Engineer: A phenylalanine lies among charged residues on our target, a bacterial polymerase nucleotidyl transferase domain-containing protein.

The target sequence is MAKIIKEKFLINKIILFGSYAYGNPNNNSDIDICIITNDEKRKLEIIREIRKFVIPFLKAPLDLLVYKVEEFKNRAEIKSTIEYKIKNEGILL

The starting antibody Fv is VH: EVQLVESGGGLVQPGGSLRLSCAASEFTVSSNRMSWVRQAPGKGLEWVSVIWYKEFTSYADSVKGRFTISRDNSKNTLYLQMNSLRAEDTGVYYCARIRQRRLDYWGQGTLVTVSS VL: DIQMTQSPSSLSASVGDRVTITCQASQDLDGILNWYQQKPGKAPKLLIFDDDDLQTGVPSRFSASGSGTDFTFTISSLQPEDIATYYCHQGEYPPYTFGQGTRLEIK

The predicted pose of the binder on its target:
């Protein structure tokens, strides 16, 4: 899935986080994906395109977070944010 | 059907403590972002706190240091521990599930009254 | 913090009327804005997310649109069951802020 997303979209990074990243998923676990994009389109358009593309491949509910490169960089510098945690603890795909 | 049921509200004096519970069905609290939102009598909605995987938490400035969001995965239950309560904390407290940056399911709420 | 300002704060309209509520954000939200309905004595309910997407089961008389910092929520033909307070909401940047609400009543 991650490789196909990178081929289809203008992607800087794809980061897996949450229970799938830390090795403790169960049958009820959501898939938590953070996408960092170089795409200059409006963020909502990018979110809609990616979600439409990936839905057929999903085996579990998806929590999709999409950021522009500079947006993610700025937030990930702040230790109290989820973006900091995703950057430092997530699995780069 | 997704359901969220809050409990633990009541009357408490200023400076007191109270713990709210939110029992979830049809989804796993531990694998979702969950939130508390409150509403003072006759007022609008105010976000209170969020919890994400592995106990990542965030709080509104008005409650930071006094409230603690947590969960018990064995009971599929979300909690809000409220300490050093103030009159302005009075209101109905809702738990809600966050998906894709929106609150897609809400409980019915539990009333907290902080009064002398 | 992102401030969300709704207009009007209250509104009275007749059954069948077109109702319009606006929400202004202090920052561009890239169209990522949600709308909630709260009927008297009830919990809020998600109606519209991500600018103009209707939540499952929401009647088509509800719609929304937006650009930049200005967002509009519309009921095309007001029904008696639409008596509620309506809130806009951004869930992108903590603190996750709501507008102050618009109370809608039937004349």
């Amino acid at each position: 899935m991650a490789k196909i997303i990178k081929e289809k979209f203008l992607i800087n990074k794809i980061i897996l986080f949450g229970s799938y990243a830390y090795g403790n998923p169960n049958n009820n676990s959501d898939i938590d994906i953070c996408i960092i994009t170089n795409d200059e389109k409006r963020k909502l358009e990018i979110i809609r395109e990616i979600r439409k593309f990936v839905i057929p491949f999903l085996k579990a509910p998806l929590d999709l977070l999409v950021y522009k490169v500079e947006e993610f960089k700025n937030r990930a510098e702040i230790k109290s944010t989820i973006e900091y945690k995703i950057k430092n603890e997530g699995i780069l795909l | 059907e997704v359901q969220l049921v809050e409990s633990g509200g009541g009357l408490v004096q200023p400076g007191g403590s109270l713990r709210l519970s939110c029992a979830a069905s049809e989804f796993t609290v531990s694998s979702n972002r969950m939130s508390w939102v409150r509403q003072a009598p006759g007022k609008g909605l105010e976000w209170v706190s969020v919890i994400w995987y592995k106990e990542f938490t965030s709080y509104a400035d008005s409650v930071k240091g006094r409230f603690t969001i947590s969960r018990d995965n064995s009971k599929n239950t979300l909690y809000l521990q409220m300490n050093s309560l103030r009159a302005e904390d009075t209101g109905v407290y809702y738990c809600a599930r966050i998906r894709q940056r929106r609150l897609d399911y809400w409980g019915q709420g539990t009333l907290v009254t902080v009064s002398s | 913090d992102i401030q969300m300002t709704q207009s009007p704060s209250s509104l009275s309209a007749s059954v069948g009327d077109r109702v319009t509520i606006t929400c202004q954000a202090s920052q561009d939200l890239d169209g990522i804005l949600n709308w909630y309905q709260q009927k008297p004595g009830k919990a809020p309910k998600l109606l519209i997310f991500d600018d103009d997407d209707l939540q499952t089961g929401v009647p088509s008389r509800f719609s929304a649109s937006g650009s930049g910092t200005d967002f509009t929520f519309t009921i095309s033909s007001l029904q008696p069951e639409d008596i509620a307070t309506y809130y806009c909401h951004q869930g992108e940047y903590p603190p996750y802020t709501f507008g102050q609400g618009t109370r809608l009543e039937i004349k």

Analyst: That is target Phe17, touched by heavy Trp52 and Tyr53, with each chain numbered sequentially. All structures and outcomes here are computed, and none is confirmed by experiment.

Engineer: True or false: heavy S31A+W52S costs some binding.

Analyst: True, predicted binding falls sharply. Heavy Trp52 starts against target Phe17, Leu65 and Ile82, and heavy Ser31 against target Ser29. The variant cannot be placed reliably. Losing the large ring is the likelier cause, though neither replacement is isolated.

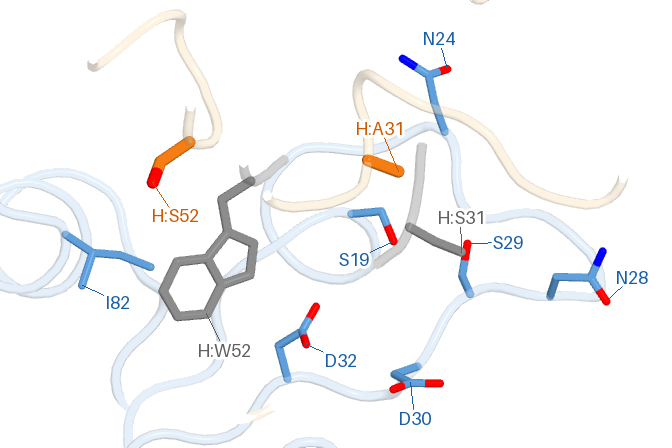
Heavy S31A+W52S near target Ser29 and Ile82, with old side chains gray, new ones orange and target residues blue. Here and below, any dashes link polar atoms that lie close in one sampled model; the text goes by what most predictions agree on, which may be fewer bonds.

Engineer: Identify the impact of heavy K54R.

Analyst: Predicted strength is essentially unaffected, so the starting design stays. Either long, positive side chain rests against target Tyr22.

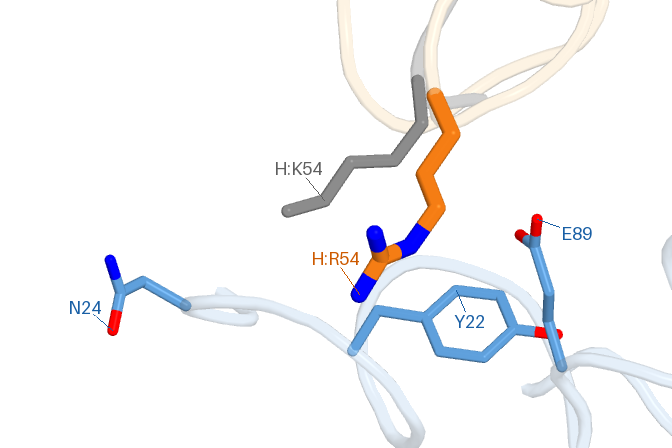
Heavy K54R near target Tyr22 and Glu89.

Engineer: Does heavy W52Y + light G31S hold on as well?

Analyst: No, it is predicted to hold less well. Heavy Tyr52 keeps target Ile82 but loses Phe17 and Leu65. Light Ser31 adds a hydrogen bond to target Arg42, apparently too little to offset the reduced hydrophobic cover.

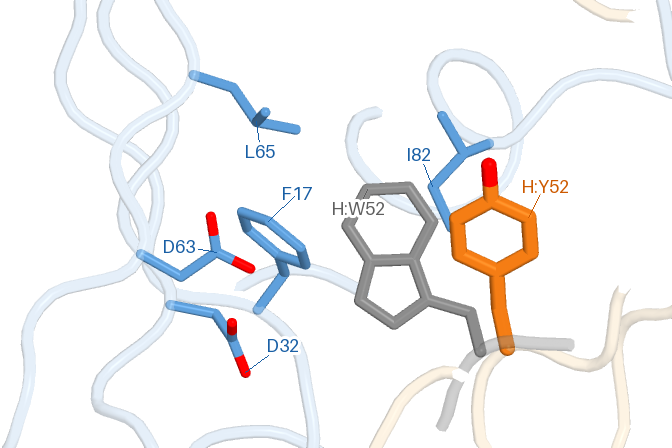
Heavy W52Y near target Phe17, Leu65 and Ile82.

Engineer: Would heavy R33K + light D51E be a step backward?

Analyst: No, a predicted step forward, making this the best design so far. Where heavy Arg33 grazes target Leu65, lysine forms salt bridges with target Asp30, Asp32 and Asp63. The longer light Glu51 keeps target Leu44 and reaches Arg42. Both match opposite charges, so either could be responsible.

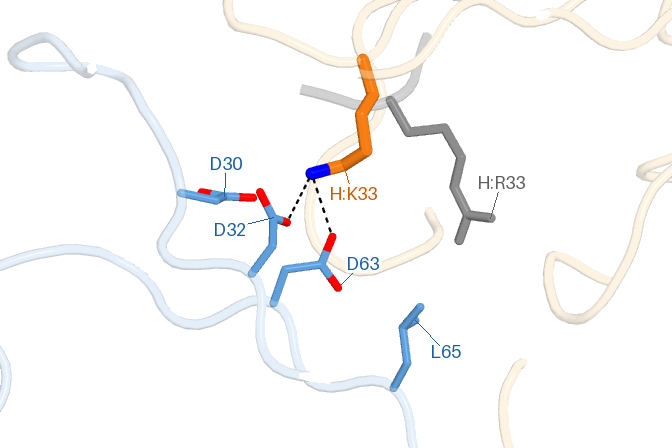
Heavy R33K near target Asp30, Asp32 and Asp63.

Engineer: What's the verdict on heavy N32K+K54R+Q100D?

Analyst: Favorable: stronger predicted binding, and all three carry forward. Heavy Lys32 and Asp100 replace marginal contacts with salt bridges to target Asp30 and Arg51 respectively, plus hydrogen bonds to the target backbone. Heavy Arg54 pairs with target Glu89, while heavy Lys33 keeps only target Asp63. Since K54R alone changed little earlier, the other replacements probably matter more.

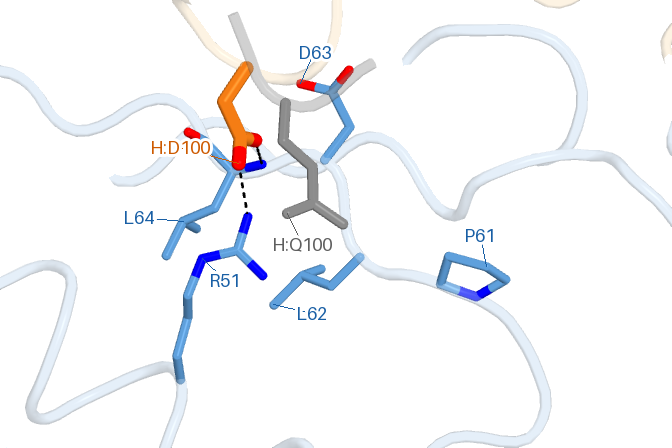
Heavy Q100D near target Arg51, Asp63 and Leu64.

Engineer: True or false: light P94N costs some binding.

Analyst: True, the predicted loss is large. Light Pro94 sits against target Arg75, which asparagine hardly reaches, and heavy Arg54 loses target Glu89. Proline's rigidity may hold the light loop in shape.

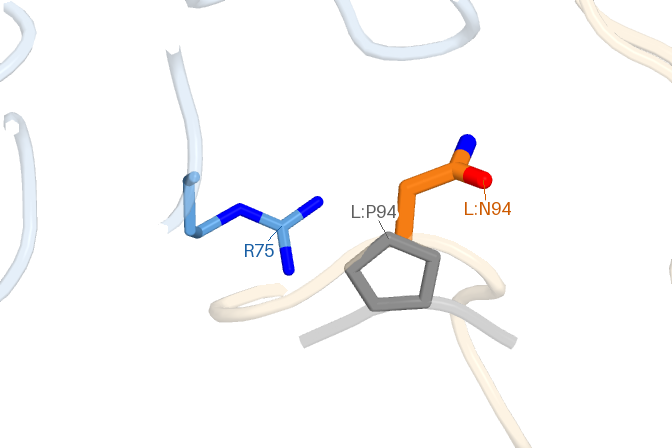
Light P94N near target Arg75.

Engineer: Identify the impact of heavy K33I+D100H + light Y93K.

Analyst: Predicted strength decreases. Heavy Ile33 gives up the salt bridge to target Asp63, and heavy His100 touches target Arg51 without aspartate's charge pairing. Light position 93 is peripheral either way, which points toward the lost bridges.

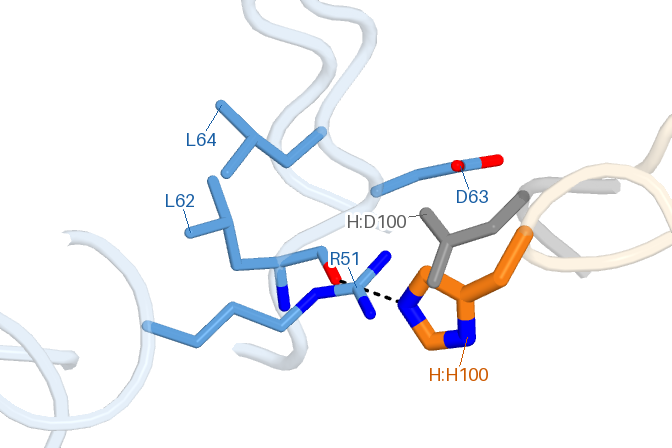
Heavy D100H near target Arg51, Leu62 and Asp63.

Engineer: Does heavy K32Y hold on as well?

Analyst: No, its modelled hold is weaker. Tyrosine keeps the bond to the backbone of target Asn28 but trades the salt bridge with target Asp30 for a hydrogen bond. Heavy Arg99 takes over that pairing, yet the flexible, positive lysine seems to suit this spot better.

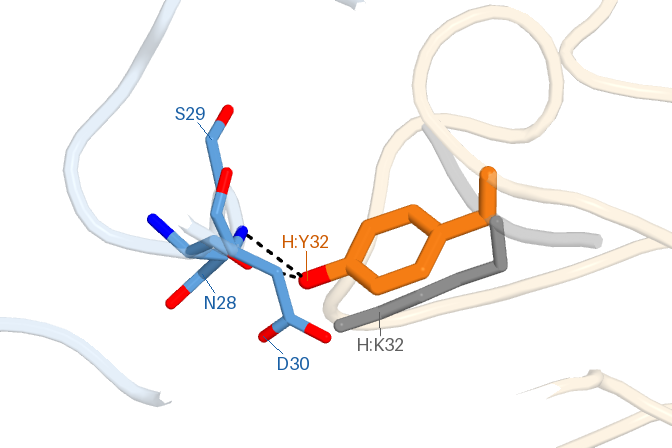
Heavy K32Y near target Asn28 and Asp30.

Engineer: Would heavy Y53H + light D53E be a step backward?

Analyst: Yes, predicted binding worsens. Heavy His53 gains a hydrogen bond to target Asp32 but abandons Phe17, Tyr22 and Ile82. Light Glu53 still pairs with target Arg48, so the smaller, more polar ring is the main suspect.

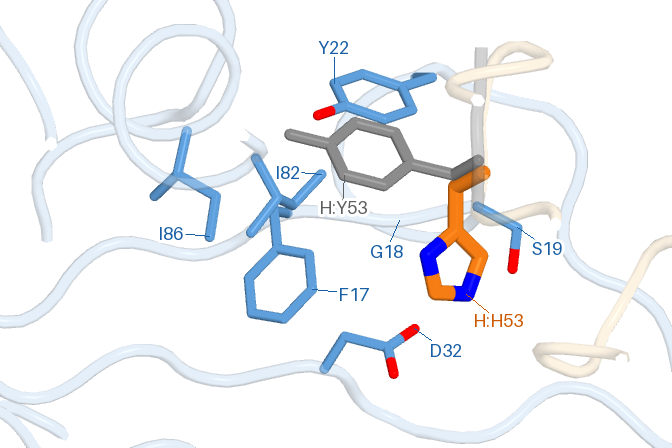
Heavy Y53H near target Phe17, Tyr22, Asp32 and Ile82.

Engineer: What's the verdict on heavy E26F + light D30F+E51W?

Analyst: Unfavorable: much weaker predicted binding. Beforehand, light Asp30 lies against target Lys43, light Glu51 pairs with target Arg42, and heavy Glu26 is peripheral. Bulky rings may suit that basic patch poorly, but there is no dependable modelled arrangement to inspect.

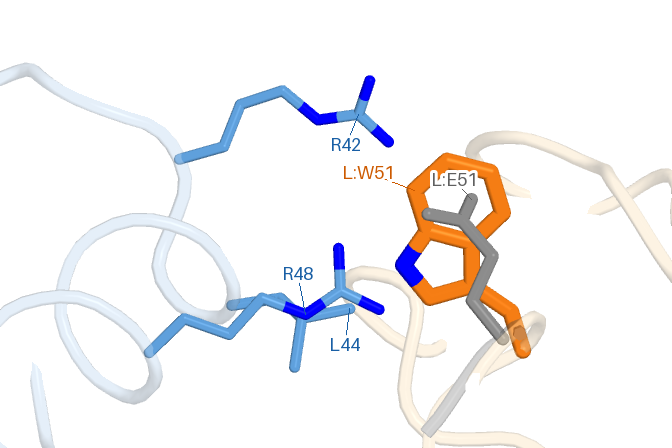
Light E51W near target Arg42, Leu44 and Arg48.

Engineer: True or false: heavy R99Y + light D30W costs some binding.

Analyst: False; predicted binding is retained, though neither is adopted. Heavy Tyr99 removes a positive charge near target Arg51 and meets target Asp30, Pro61 and Leu62. Light Trp30 leans on target Arg42 and Lys43 but loses the backbone bond to Leu44. Gains and losses may cancel.

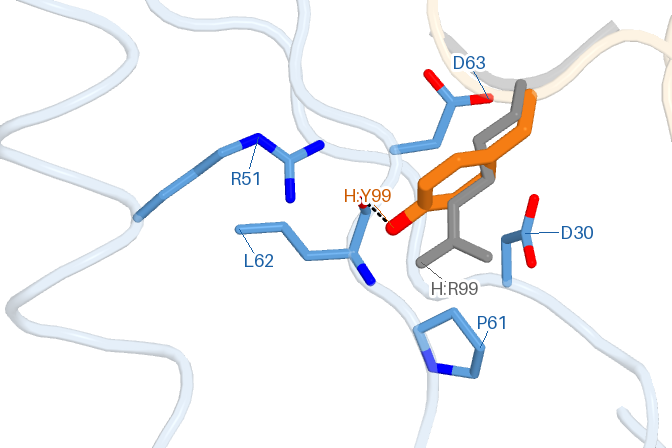
Heavy R99Y near target Asp30, Arg51, Pro61 and Leu62.

Engineer: Identify the impact of heavy F56Y+R99G.

Analyst: Computed strength is about the same, and the best design so far stands. Heavy Tyr56 preserves ring contact with target Thr81, Ile82 and Lys85. Heavy Gly99 makes no lasting contact, suggesting that the arginine it replaces contributes little.

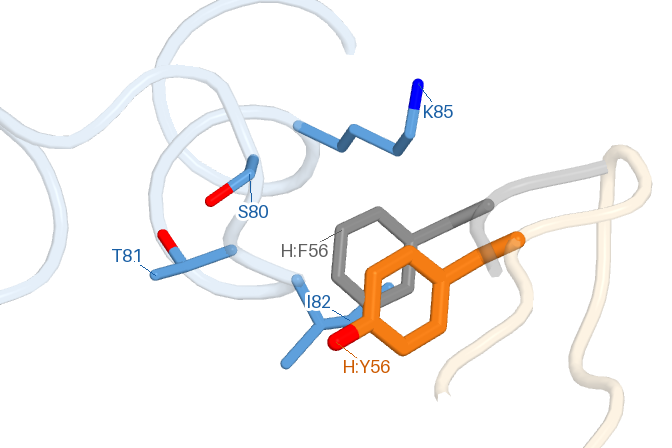
Heavy F56Y near target Thr81, Ile82 and Lys85.

Engineer: Does light I32L hold on as well?

Analyst: Yes, and even better in the prediction, so it joins the best design so far. Isoleucine touches only target Lys43, whereas leucine also reaches Leu44 and Ile47. Branching farther from the backbone apparently fits this hydrophobic face of the helix better.

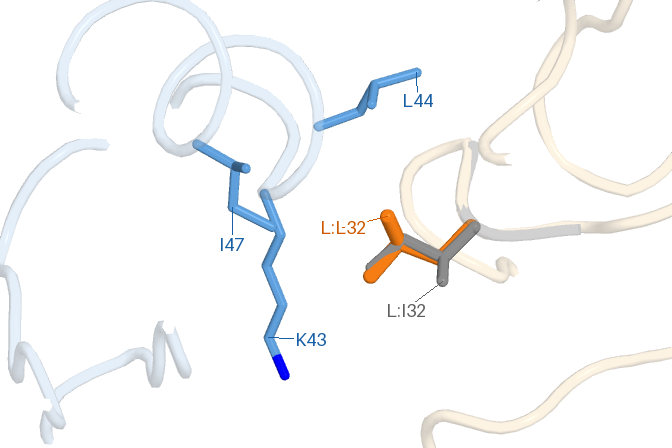
Light I32L near target Lys43, Leu44 and Ile47.

Engineer: Would heavy K32Y + light D30R be a step backward?

Analyst: Yes, expected binding worsens. Heavy Tyr32 again forfeits the salt bridge to target Asp30, and light Arg30 puts positive charge beside target Lys43. K32Y was unfavorable alone in an earlier round, so the arginine's share is unclear.

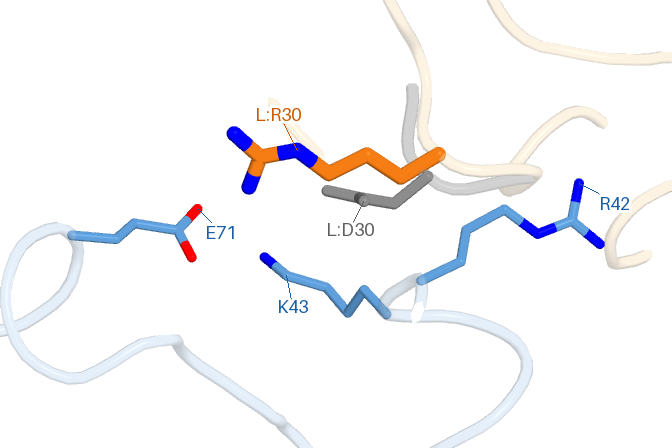
Light D30R near target Arg42 and Lys43.

Engineer: What's the verdict on heavy W52K+R99S + light E51D?

Analyst: Unfavorable: far weaker computed binding. Heavy Lys52 loses target Phe17 and Leu65 and only skims Ile82, while light Asp51 falls short of target Arg42. Both losses plausibly matter, whereas heavy position 99 has little contact to lose.

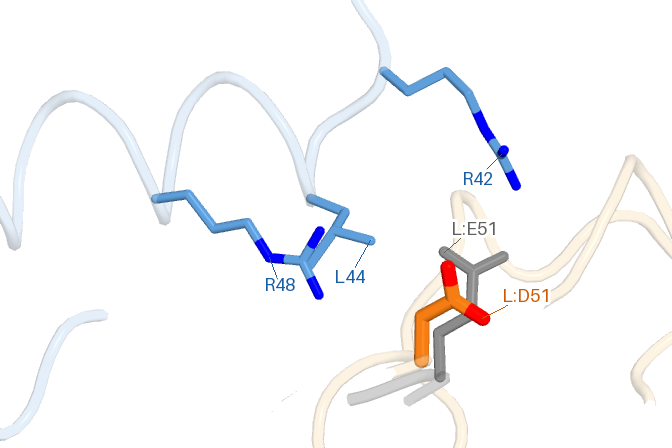
Light E51D near target Arg42, Leu44 and Arg48.

Engineer: True or false: light G31D+D53E costs some binding.

Analyst: True, predicted binding drops. Unlike glycine, light Asp31 pairs with target Arg42, as light Asp28 now does, but light Glu51 loses that partner and light Asp30 loses its backbone bond to target Leu44. Light Glu53 keeps target Arg48. The added acid may displace more useful contacts.

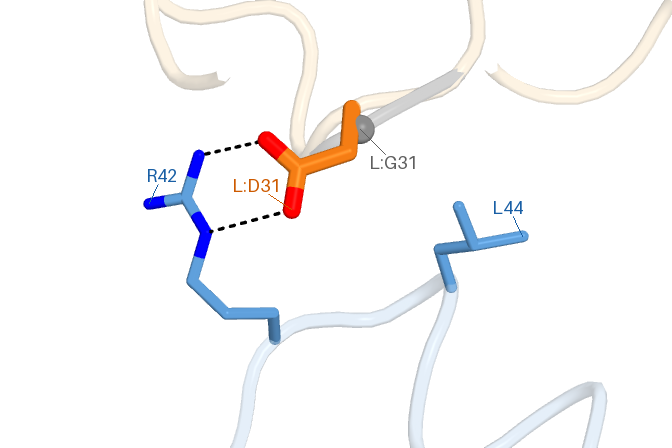
Light G31D near target Arg42 and Leu44.

Engineer: Identify the impact of heavy S31G.

Analyst: Predicted strength hardly moves, and serine stays. It only brushes target Asn28 and Ser29, and glycine makes no stable contact. Heavy Lys32 also loses its bridge to target Asp30, so that bridge alone may not explain the preference for lysine.

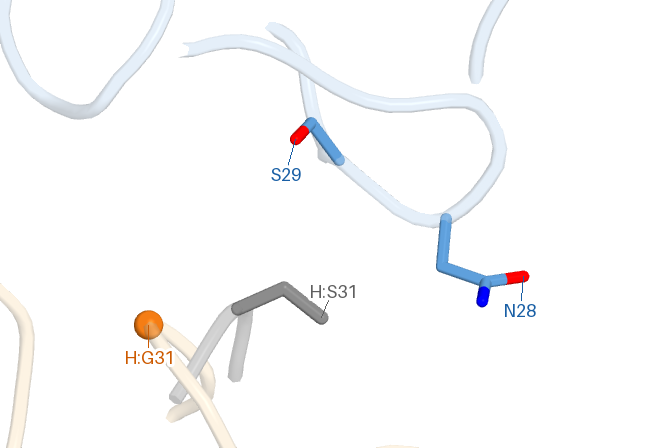
Heavy S31G near target Asn28 and Ser29.

Engineer: Does heavy K32N + light E51D hold on as well?

Analyst: No, its predicted hold is far weaker. Heavy Asn32 loses the bonds to target Asn28 and Asp30. Light Asp51 loses target Arg42 and most contact with Leu44. Both side chains seem too short, though their effects cannot be separated.

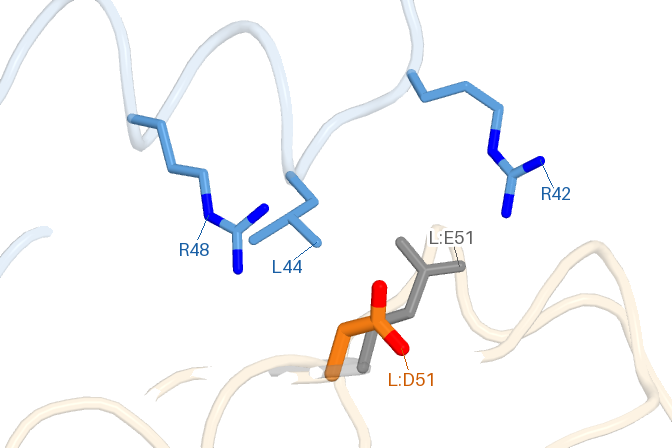
Light E51D beside target Arg42, Leu44 and Arg48.

Engineer: Which design is best overall?

Analyst: The one carrying heavy N32K+R33K+K54R+Q100D and light I32L+D51E. It is predicted to bind far better than the start, with a confidently modelled interface.

Its sequence is VH: EVQLVESGGGLVQPGGSLRLSCAASEFTVSSKKMSWVRQAPGKGLEWVSVIWYREFTSYADSVKGRFTISRDNSKNTLYLQMNSLRAEDTGVYYCARIRDRRLDYWGQGTLVTVSS VL: DIQMTQSPSSLSASVGDRVTITCQASQDLDGLLNWYQQKPGKAPKLLIFDEDDLQTGVPSRFSASGSGTDFTFTISSLQPEDIATYYCHQGEYPPYTFGQGTRLEIK

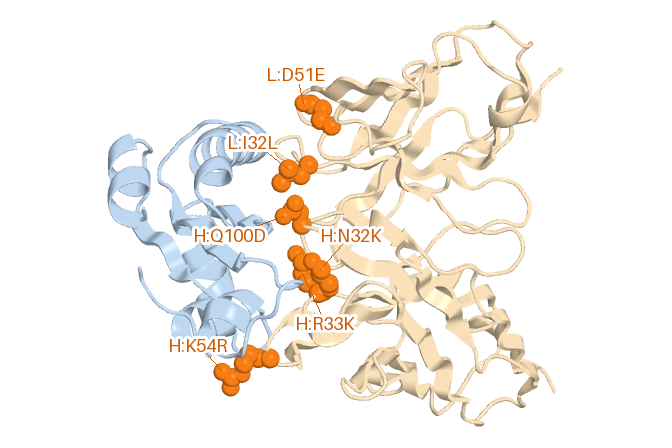
The final complex, target pale blue and binder pale orange, with side chains that differ from the start as orange spheres.

Engineer: What does this target want from a binder?

Analyst: The predictions favor large aromatics over target Phe17, Tyr22, Leu65 and Ile82: heavy Trp52 and Tyr53, with phenylalanine or tyrosine at heavy 56. Nearby they favor matched charges, with heavy Lys32 and Lys33 facing target Asp30 and Asp63, and heavy Asp100 facing target Arg51.

On the light chain they favor Leu32 against target Leu44 and Ile47, and light Pro94 against target Arg75. Acids meet the basic patch: light Glu51 reaches target Arg42, light Asp52 and Asp53 meet target Arg48, and light Glu92 meets target Lys43.

Heavy 31, 54 and 99 appear more tolerant. The predictions disfavor designs that shrink the central aromatics, shorten the side chains reaching for charged partners, replace light Pro94, or add an acid that competes for target Arg42.